How can an antibody grip a surface where small alanines and greasy leucines lie among glutamines and charged side chains? It must cover the nonpolar atoms without stranding polar groups away from water. That is the problem posed by this largely helical site on cell division protein BolA, from Gammaproteobacteria.

Target sequence: MDAATVKALVLAQLPDCECHVQGEGANYDIDVVGDVFEGKRAVQRQQLVYAALSDNIADGSIHAVNIRTATPAERQAR

Starting antibody Fv: VH: EVKLVESGGDLVKPGGSLKLSCAASGFTFSLSWMSWVRQTPDKRLEWVATINIIGDKTYYPDSVKGRFTISRDNAKNTLYLQMSSLKSEDTAMYYCARDYVGPLFGLAYWGQGTTVTVSS VL: DIELTQSPSSLTVTAGEKVTMSCKSSQSLLFPKSGLNMLTWYQQKPGQPPKLLIYWASNRYSGVPDRFTGSGSGRDFTLTISSVQAEDLAVYYCQNTLNYPHTFGAGTKLELK

A model of the two together, with the target as the first chain:
Amino acid sequence: MDAATVKALVLAQLPDCECHVQGEGANYDIDVVGDVFEGKRAVQRQQLVYAALSDNIADGSIHAVNIRTATPAERQAR
Amino acid sequence: EVKLVESGGDLVKPGGSLKLSCAASGFTFSLSWMSWVRQTPDKRLEWVATINIIGDKTYYPDSVKGRFTISRDNAKNTLYLQMSSLKSEDTAMYYCARDYVGPLFGLAYWGQGTTVTVSS
Amino acid sequence: DIELTQSPSSLTVTAGEKVTMSCKSSQSLLFPKSGLNMLTWYQQKPGQPPKLLIYWASNRYSGVPDRFTGSGSGRDFTLTISSVQAEDLAVYYCQNTLNYPHTFGAGTKLELK
């Protein structure tokens, strides 16, 4: 698995988001920004991104992911 | 093993209503976008409805919007299609399908289908 | 709505022949954020539901034999079977997965002589 493919999987699940992926092999850092996260708790946000990768985590092609999510407003307030 | 079993197909008169169910197993249903696709007697495939993982976004083509409602019960691993104001052109085999990764990918798993016939 | 035109509507071939079929889209299926084309191919054998063959225009789904190749970009897509086997007799459908409605082509039926 590579970072470009992980990004494509996340964007296939969340096509209206911005997505940045770093990593290689089976371990990735994933940053996702989108309006889809508005009004959602941290667990729901994680589940939305995780859903794109759940089969790959189950089959071992992805071992570990670190997922960070934000709305556009939250990113700007930093 | 992924398994999708549709039920509830029947013969109904025009203007009637029908509720289809799809029982899912062998995958984490609550992490999957789900769809209904129908196949008409002439073998044409038509996308009918899609629902996201938590059920707060639903999508329909104009041909069924306002008449069909997709819903899900993640606690029961069950997908539903409520159909109303049925027309003869709604006659088809209705498939439950799992969107693999999400809406941009495709439908990796399909059930066997349930038949809806709308006839006077 | 995106329209998909599949051609030919049917093919009759001898086992071992190379087969090529076309899917043409009324709009580009390129998704700029990933650089991938959101076109999916399905195989449907008689009495069975459709089965996913190719996703993102050229990626074979798990378990799909190497003789199946998807290609193309933008508006023009091709499915090629390099050496047709008896079990490949089916109807092949393409689907737009870029924009709702996620429309299907009318299919190409592959038959054996």

All structures and effects here come from computer prediction, not measurement. Residues are numbered sequentially along each chain, and each design is built on and compared with the incumbent, the best design so far.

## Design 1

Is light-chain Thr97→Val predicted to bind better than the starting antibody, worse, or the same?

Result: About the same, so the start remains the incumbent. Neither side chain makes steady target contact from this CDR-L3 position. Heavy-chain Val101 gains a backbone hydrogen bond to target Gln13, without evident benefit.

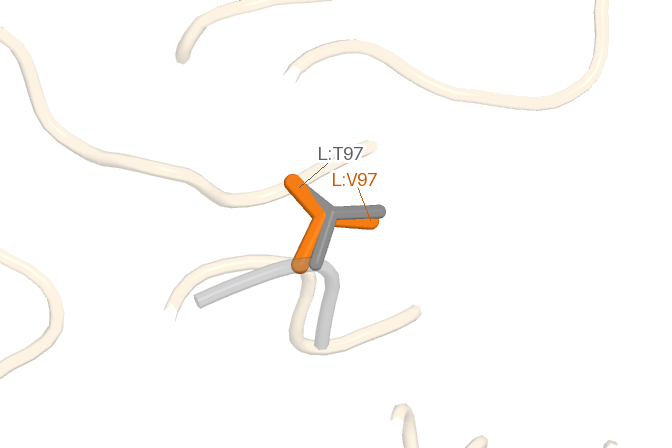
Light-chain Thr97→Val, old side chain gray and new orange, with no target residue (blue in other close-ups) near enough to draw. Only one of the repeated predictions is pictured each time, with dashes for its possible hydrogen bonds; some don't hold up in repeat predictions, and the text doesn't count them.

## Design 2

Assume heavy-chain Leu31→Phe/Leu104→Glu is introduced. Is binding predicted to drop?

Result: Yes, sharply. In the incumbent, Leu31 of CDR-H1 rests against target Tyr50 and Ala51. Leu104 of CDR-H3 covers target Ala12 and Pro15 and hydrogen-bonds to Ala12, backbone to backbone. The variant cannot be placed reliably. Extra bulk or a charge on these nonpolar patches could be responsible.

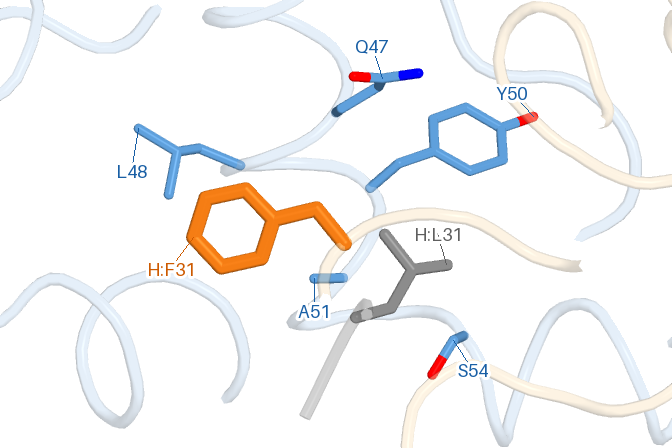
Heavy-chain Leu31→Phe beside target Tyr50 and Ala51.

## Design 3

Should light-chain Trp56→Val be considered a downgrade?

Result: Yes, a large predicted downgrade. This CDR-L2 tryptophan lies against target Ala8 and Leu9, and with valine no convincing complex emerges. Valine is probably too small to cover that stretch of helix.

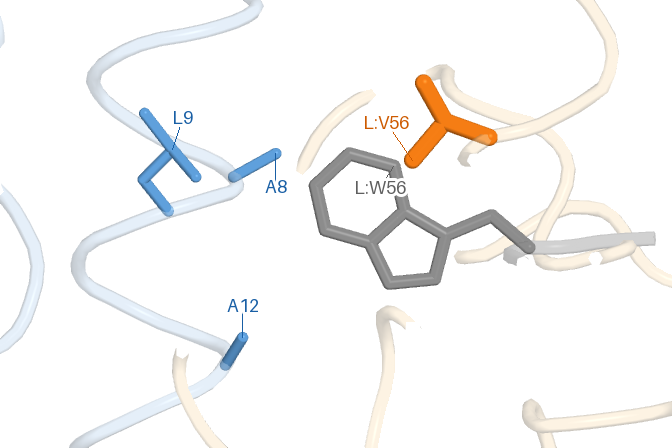
Light-chain Trp56→Val with target Ala8, Leu9 and Ala12.

## Design 4

Does heavy-chain Tyr100→Arg favor binding or disfavor it?

Result: The prediction favors it, and this becomes the incumbent. In CDR-H3, tyrosine leans on target Asp55; arginine keeps that contact and adds a salt bridge. Light-chain Ser34 also meets target Ala8. Charge pairing may help, but so might simply removing the aromatic ring.

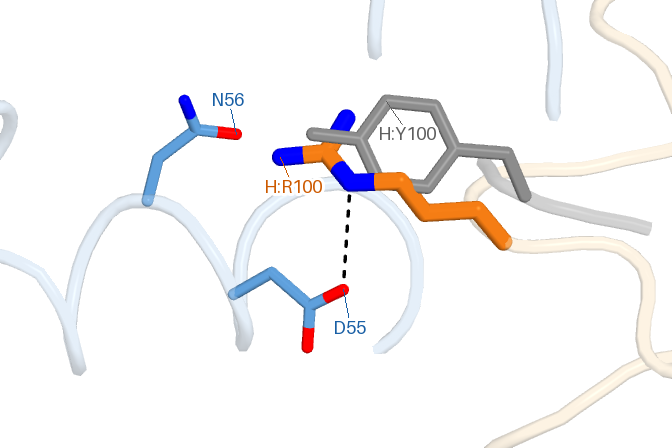
Heavy-chain Tyr100→Arg near target Asp55 and Asn56.

## Design 5

Heavy-chain Leu31→Arg/Leu104→Tyr: good idea or bad idea for binding?

Result: Bad idea; predicted binding falls steeply. The leucines cover target Tyr50, Ala51, Ala12 and Pro15, whereas the variant has no dependable placement. Larger, more polar side chains may fit poorly, though neither substitution can be blamed alone.

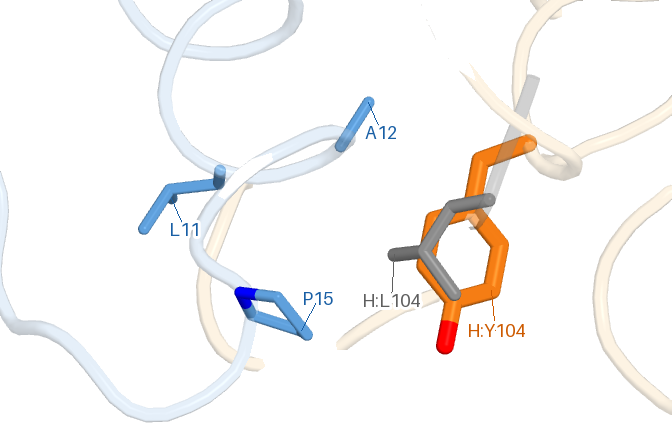
Heavy-chain Leu104→Tyr with target Leu11, Ala12 and Pro15.

## Design 6

Is binding better after heavy-chain Leu31→Lys, or not?

Result: Not; it is predicted to be far worse. Changing this leucine alone is enough to leave the binding mode uncertain. The patch at target Tyr50 and Ala51 seems to prefer a medium-sized nonpolar partner, consistent with the phenylalanine and arginine designs.

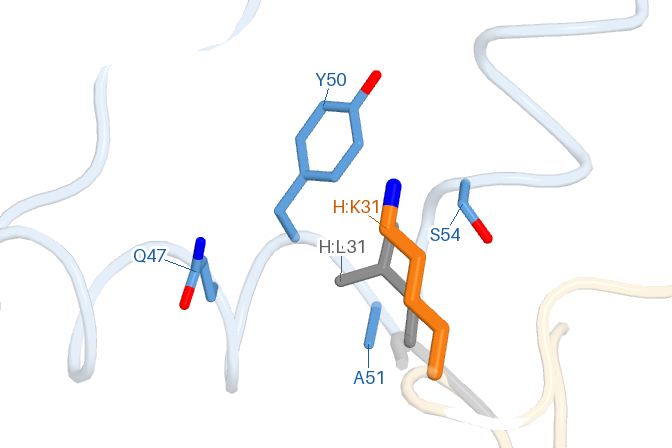
Heavy-chain Leu31→Lys beside target Tyr50 and Ala51.

## Design 7

Is heavy-chain Pro103→Arg better than the incumbent, worse, or the same?

Result: About the same in predicted binding, so proline stays. This CDR-H3 proline touches target Gln13 and Pro15. Arginine keeps Pro15 and forms a salt bridge with target Asp16, while light-chain Ser34 leaves target Ala8. Gains and losses may cancel.

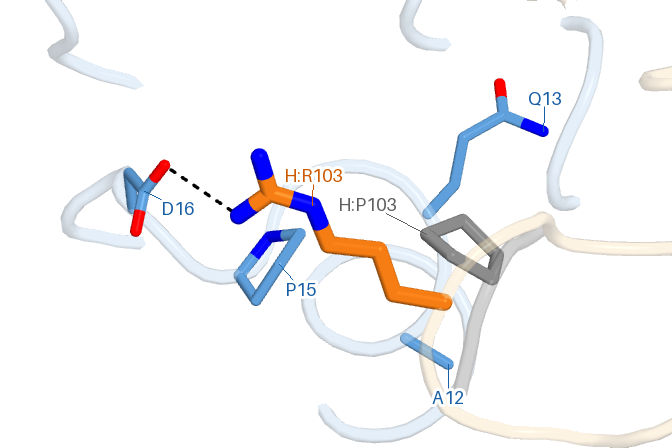
Heavy-chain Pro103→Arg with target Gln13, Pro15 and Asp16.

## Design 8

Suppose heavy-chain Pro103→Ser/Leu104→Ile is introduced. Is binding predicted to drop?

Result: Yes, a long way. The original pair covers target Ala12, Gln13 and Pro15; the new pair yields no trustworthy complex. Serine may loosen the loop, or isoleucine's branching may disturb the backbone hydrogen bond to Ala12.

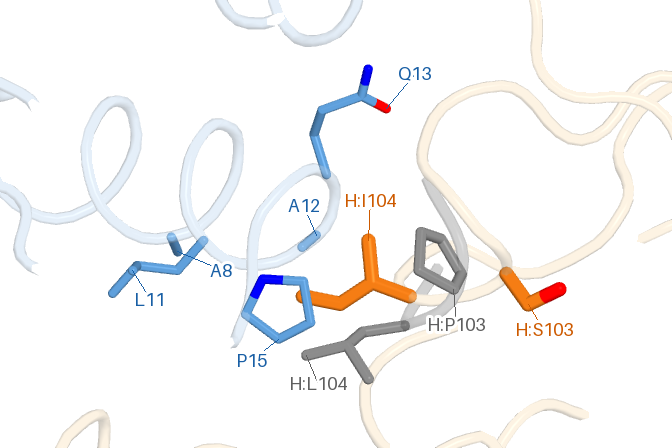
Heavy-chain Pro103→Ser/Leu104→Ile laid onto the earlier design's pose, near target Ala12, Gln13 and Pro15.

## Design 9

Does heavy-chain Ile54→Phe/light-chain Tyr61→Phe count as a downgrade?

Result: No, a large predicted upgrade, and both substitutions carry forward. In CDR-H2, isoleucine reaches only target Lys40, while phenylalanine also spreads over Gln44, Gln47 and Leu48. Heavy-chain Pro103 loses target Pro15, and light-chain Ser34 loses target Ala8. Light-chain position 61, in CDR-L2, has no lasting contact either way. The broader heavy-chain packing is thus the likelier cause, although it is not tested alone.

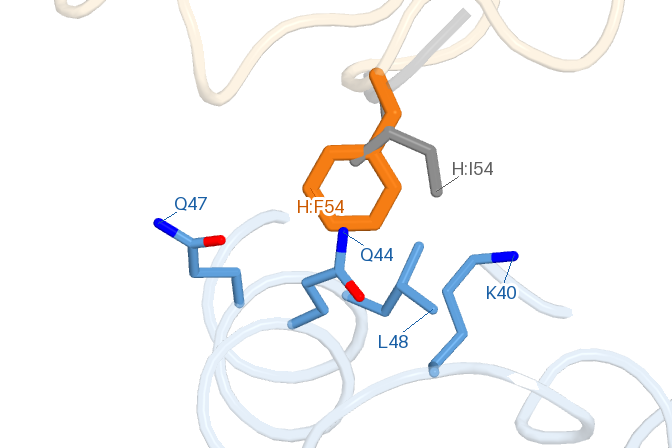
Heavy-chain Ile54→Phe with target Lys40, Gln44, Gln47 and Leu48.

## Design 10

Does light-chain Phe31→Tyr/Phe61→Tyr favor binding or disfavor it?

Result: Neither, the prediction suggests, and the incumbent stands. In CDR-L1, Tyr31 preserves the ring's contact with target Leu11 and Pro15 and adds a hydrogen bond to the Pro15 backbone, perhaps merely replacing one to water. Heavy-chain Pro103 regains Pro15, and light-chain position 61 remains unengaged.

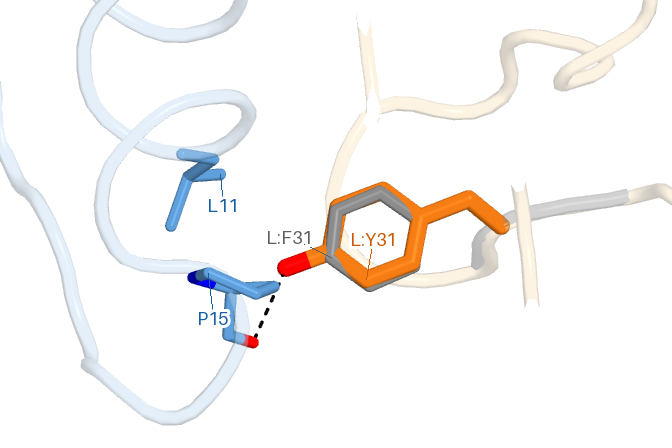
Light-chain Phe31→Tyr beside target Leu11 and Pro15.

## Design 11

Heavy-chain Arg100→Asn: good idea or bad idea?

Result: Neither, really. Predicted binding holds steady, and arginine stays. Asparagine gives up the salt bridge and only grazes target Asp55. The gain in Design 4 may therefore owe more to removing tyrosine than to pairing charges.

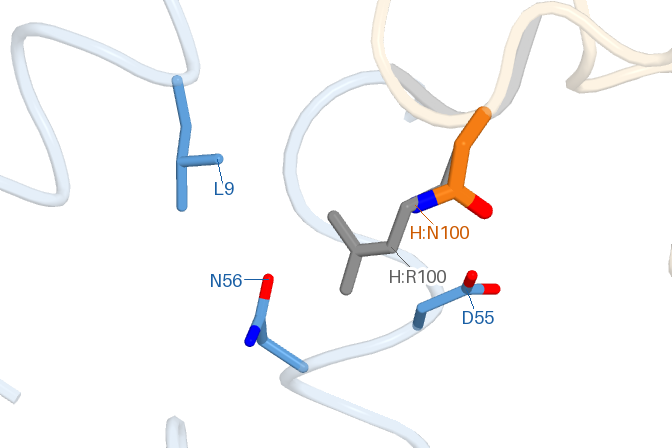
Heavy-chain Arg100→Asn near target Leu9, Asp55 and Asn56.

## Design 12

Does binding improve after light-chain Phe31→Ile, or not?

Result: No, it is predicted to be much weaker, with no reliable arrangement of the complex. Phenylalanine and tyrosine both lie against target Leu11 and Pro15, so this spot appears to need an aromatic ring; being hydrophobic is apparently not enough.

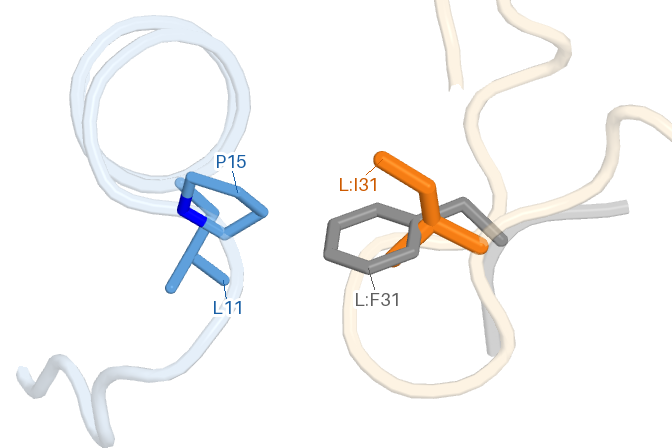
Light-chain Phe31→Ile beside target Leu11 and Pro15.

## Design 13

Is heavy-chain Ile53→Glu better, worse, or the same for binding?

Result: Far worse, as modelled. This CDR-H2 isoleucine sits against target Gln47, Leu48 and Ala51; glutamate retains only Leu48. Heavy-chain Trp33 loses target Gln13, and heavy-chain Phe54 loses target Gln44. New backbone hydrogen bonds from heavy-chain Val101 and Gly102 to Gln13 do not compensate. Burying a carboxylate here is probably costly.

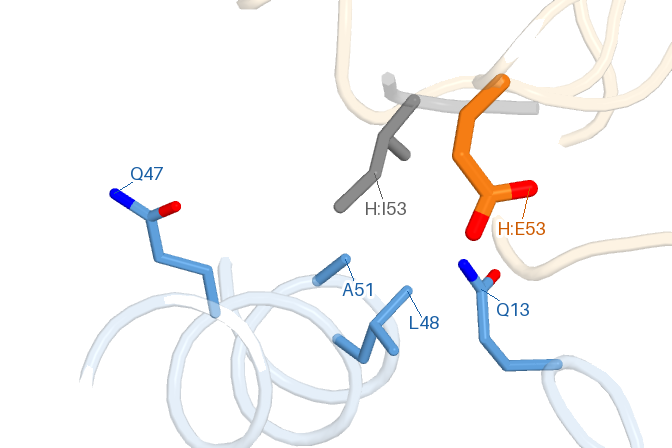
Heavy-chain Ile53→Glu with target Gln13, Gln47, Leu48 and Ala51.

## Design 14

Assume heavy-chain Arg98→Leu is introduced. Is binding predicted to drop?

Result: Yes, it is predicted to drop. This CDR-H3 arginine forms a salt bridge with target Asp55, while the shorter, neutral leucine finds no steady partner. This charge pair seems to matter more than the one made by heavy-chain Arg100.

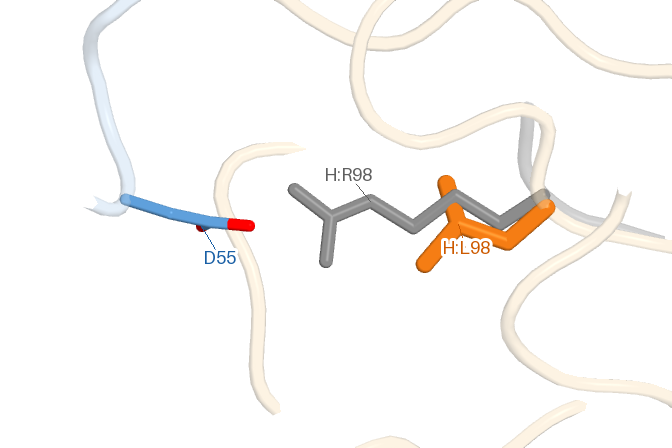
Heavy-chain Arg98→Leu near target Asp55.

## Design 15

Should heavy-chain Asp56→Gln be considered a downgrade?

Result: Yes, a large one in predicted binding. The CDR-H2 aspartate pairs with target Lys40, which neutral glutamine scarcely brushes. Heavy-chain Ile53 also slips off target Ala51, suggesting that the salt bridge helps seat the loop.

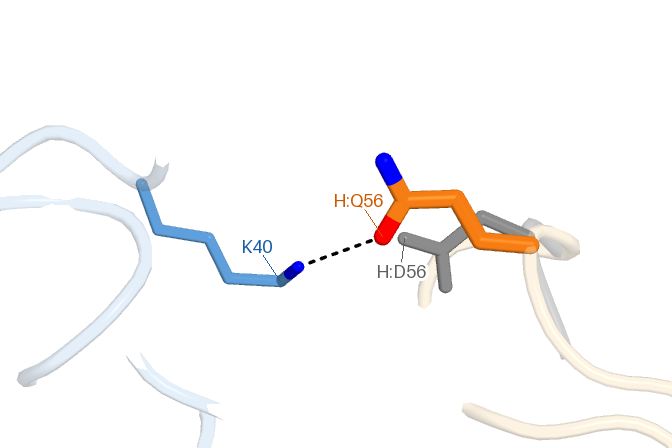
Heavy-chain Asp56→Gln near target Lys40.

## Design 16

Does heavy-chain Phe105→Ser favor binding or disfavor it?

Result: It is predicted to favor binding and joins the incumbent. Either side chain only skims target Ala12, so direct contact does not explain the gain. Elsewhere, heavy-chain Val101 and Pro103 pick up target Ala12 and Pro15, respectively, and light-chain Ser34 regains target Ala8, while heavy-chain Arg100 loses its salt bridge. A smaller residue may let CDR-H3 settle closer.

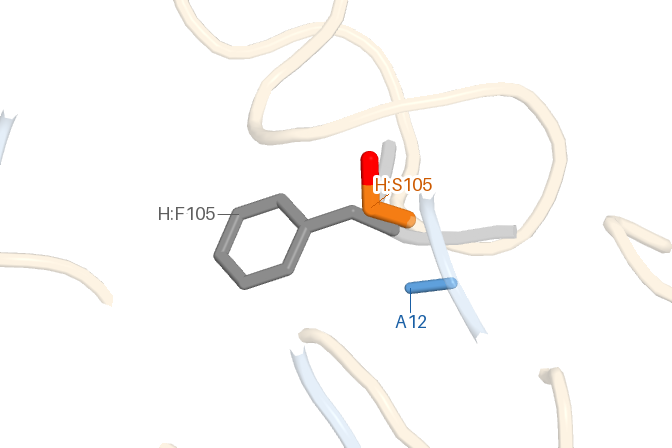
Heavy-chain Phe105→Ser beside target Ala12.

## Design 17

Heavy-chain Gly102→Leu/light-chain Ser34→Gly: good idea or bad idea?

Result: Bad idea; predicted binding drops heavily, and the complex is too uncertain to interpret. In the incumbent, Gly102 of CDR-H3 lightly touches target Ala12 and Gln13, and Ser34 of CDR-L1 meets target Ala8. Leucine may crowd the interface, or the new glycine may loosen its loop.

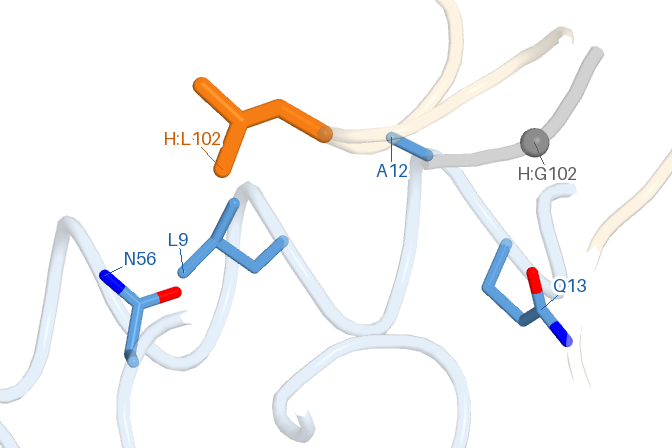
Heavy-chain Gly102→Leu laid onto the earlier design's pose, near target Leu9, Ala12 and Gln13.

## What this target wants

Design 16 is the best overall, with predicted binding far better than the start. It carries heavy-chain Ile54→Phe/Tyr100→Arg/Phe105→Ser and light-chain Tyr61→Phe.

Final sequence: VH: EVKLVESGGDLVKPGGSLKLSCAASGFTFSLSWMSWVRQTPDKRLEWVATINIFGDKTYYPDSVKGRFTISRDNAKNTLYLQMSSLKSEDTAMYYCARDRVGPLSGLAYWGQGTTVTVSS VL: DIELTQSPSSLTVTAGEKVTMSCKSSQSLLFPKSGLNMLTWYQQKPGQPPKLLIYWASNRFSGVPDRFTGSGSGRDFTLTISSVQAEDLAVYYCQNTLNYPHTFGAGTKLELK

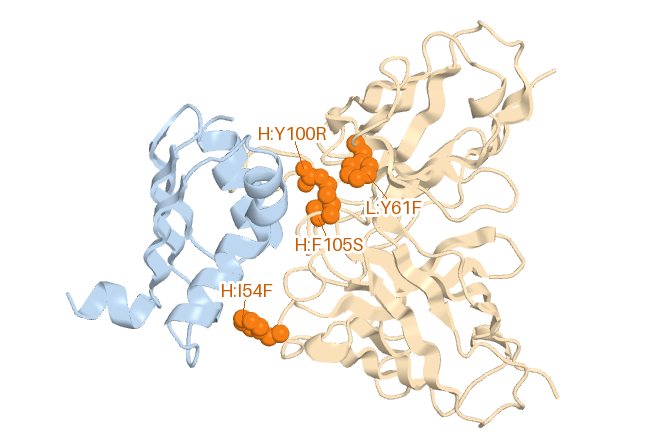
The final complex, target pale blue and antibody pale orange, with side chains changed from the start as orange spheres.

The predictions favor well-fitted nonpolar side chains across the helices. On the heavy chain, that means Leu31 against target Tyr50 and Ala51, Ile53 against Gln47, Leu48 and Ala51, and probably a ring at position 54 reaching from Lys40 to Leu48. On the light chain, they favor Trp56 over target Ala8 and Leu9, and an aromatic residue at position 31 over Leu11 and Pro15. Heavy-chain Leu104 looks worth keeping, though it is never changed alone.

They also favor pairing heavy-chain Asp56 with target Lys40 and heavy-chain Arg98 with target Asp55. Elsewhere in CDR-H3, serine beats phenylalanine at position 105, position 100 accepts arginine or asparagine, and position 103 accepts proline or arginine.

The predictions argue against putting charges on the nonpolar patches, replacing the contacting light-chain rings with smaller aliphatic groups, or neutralizing heavy-chain Asp56 or Arg98. An added hydrogen bond or salt bridge does not by itself promise better predicted binding.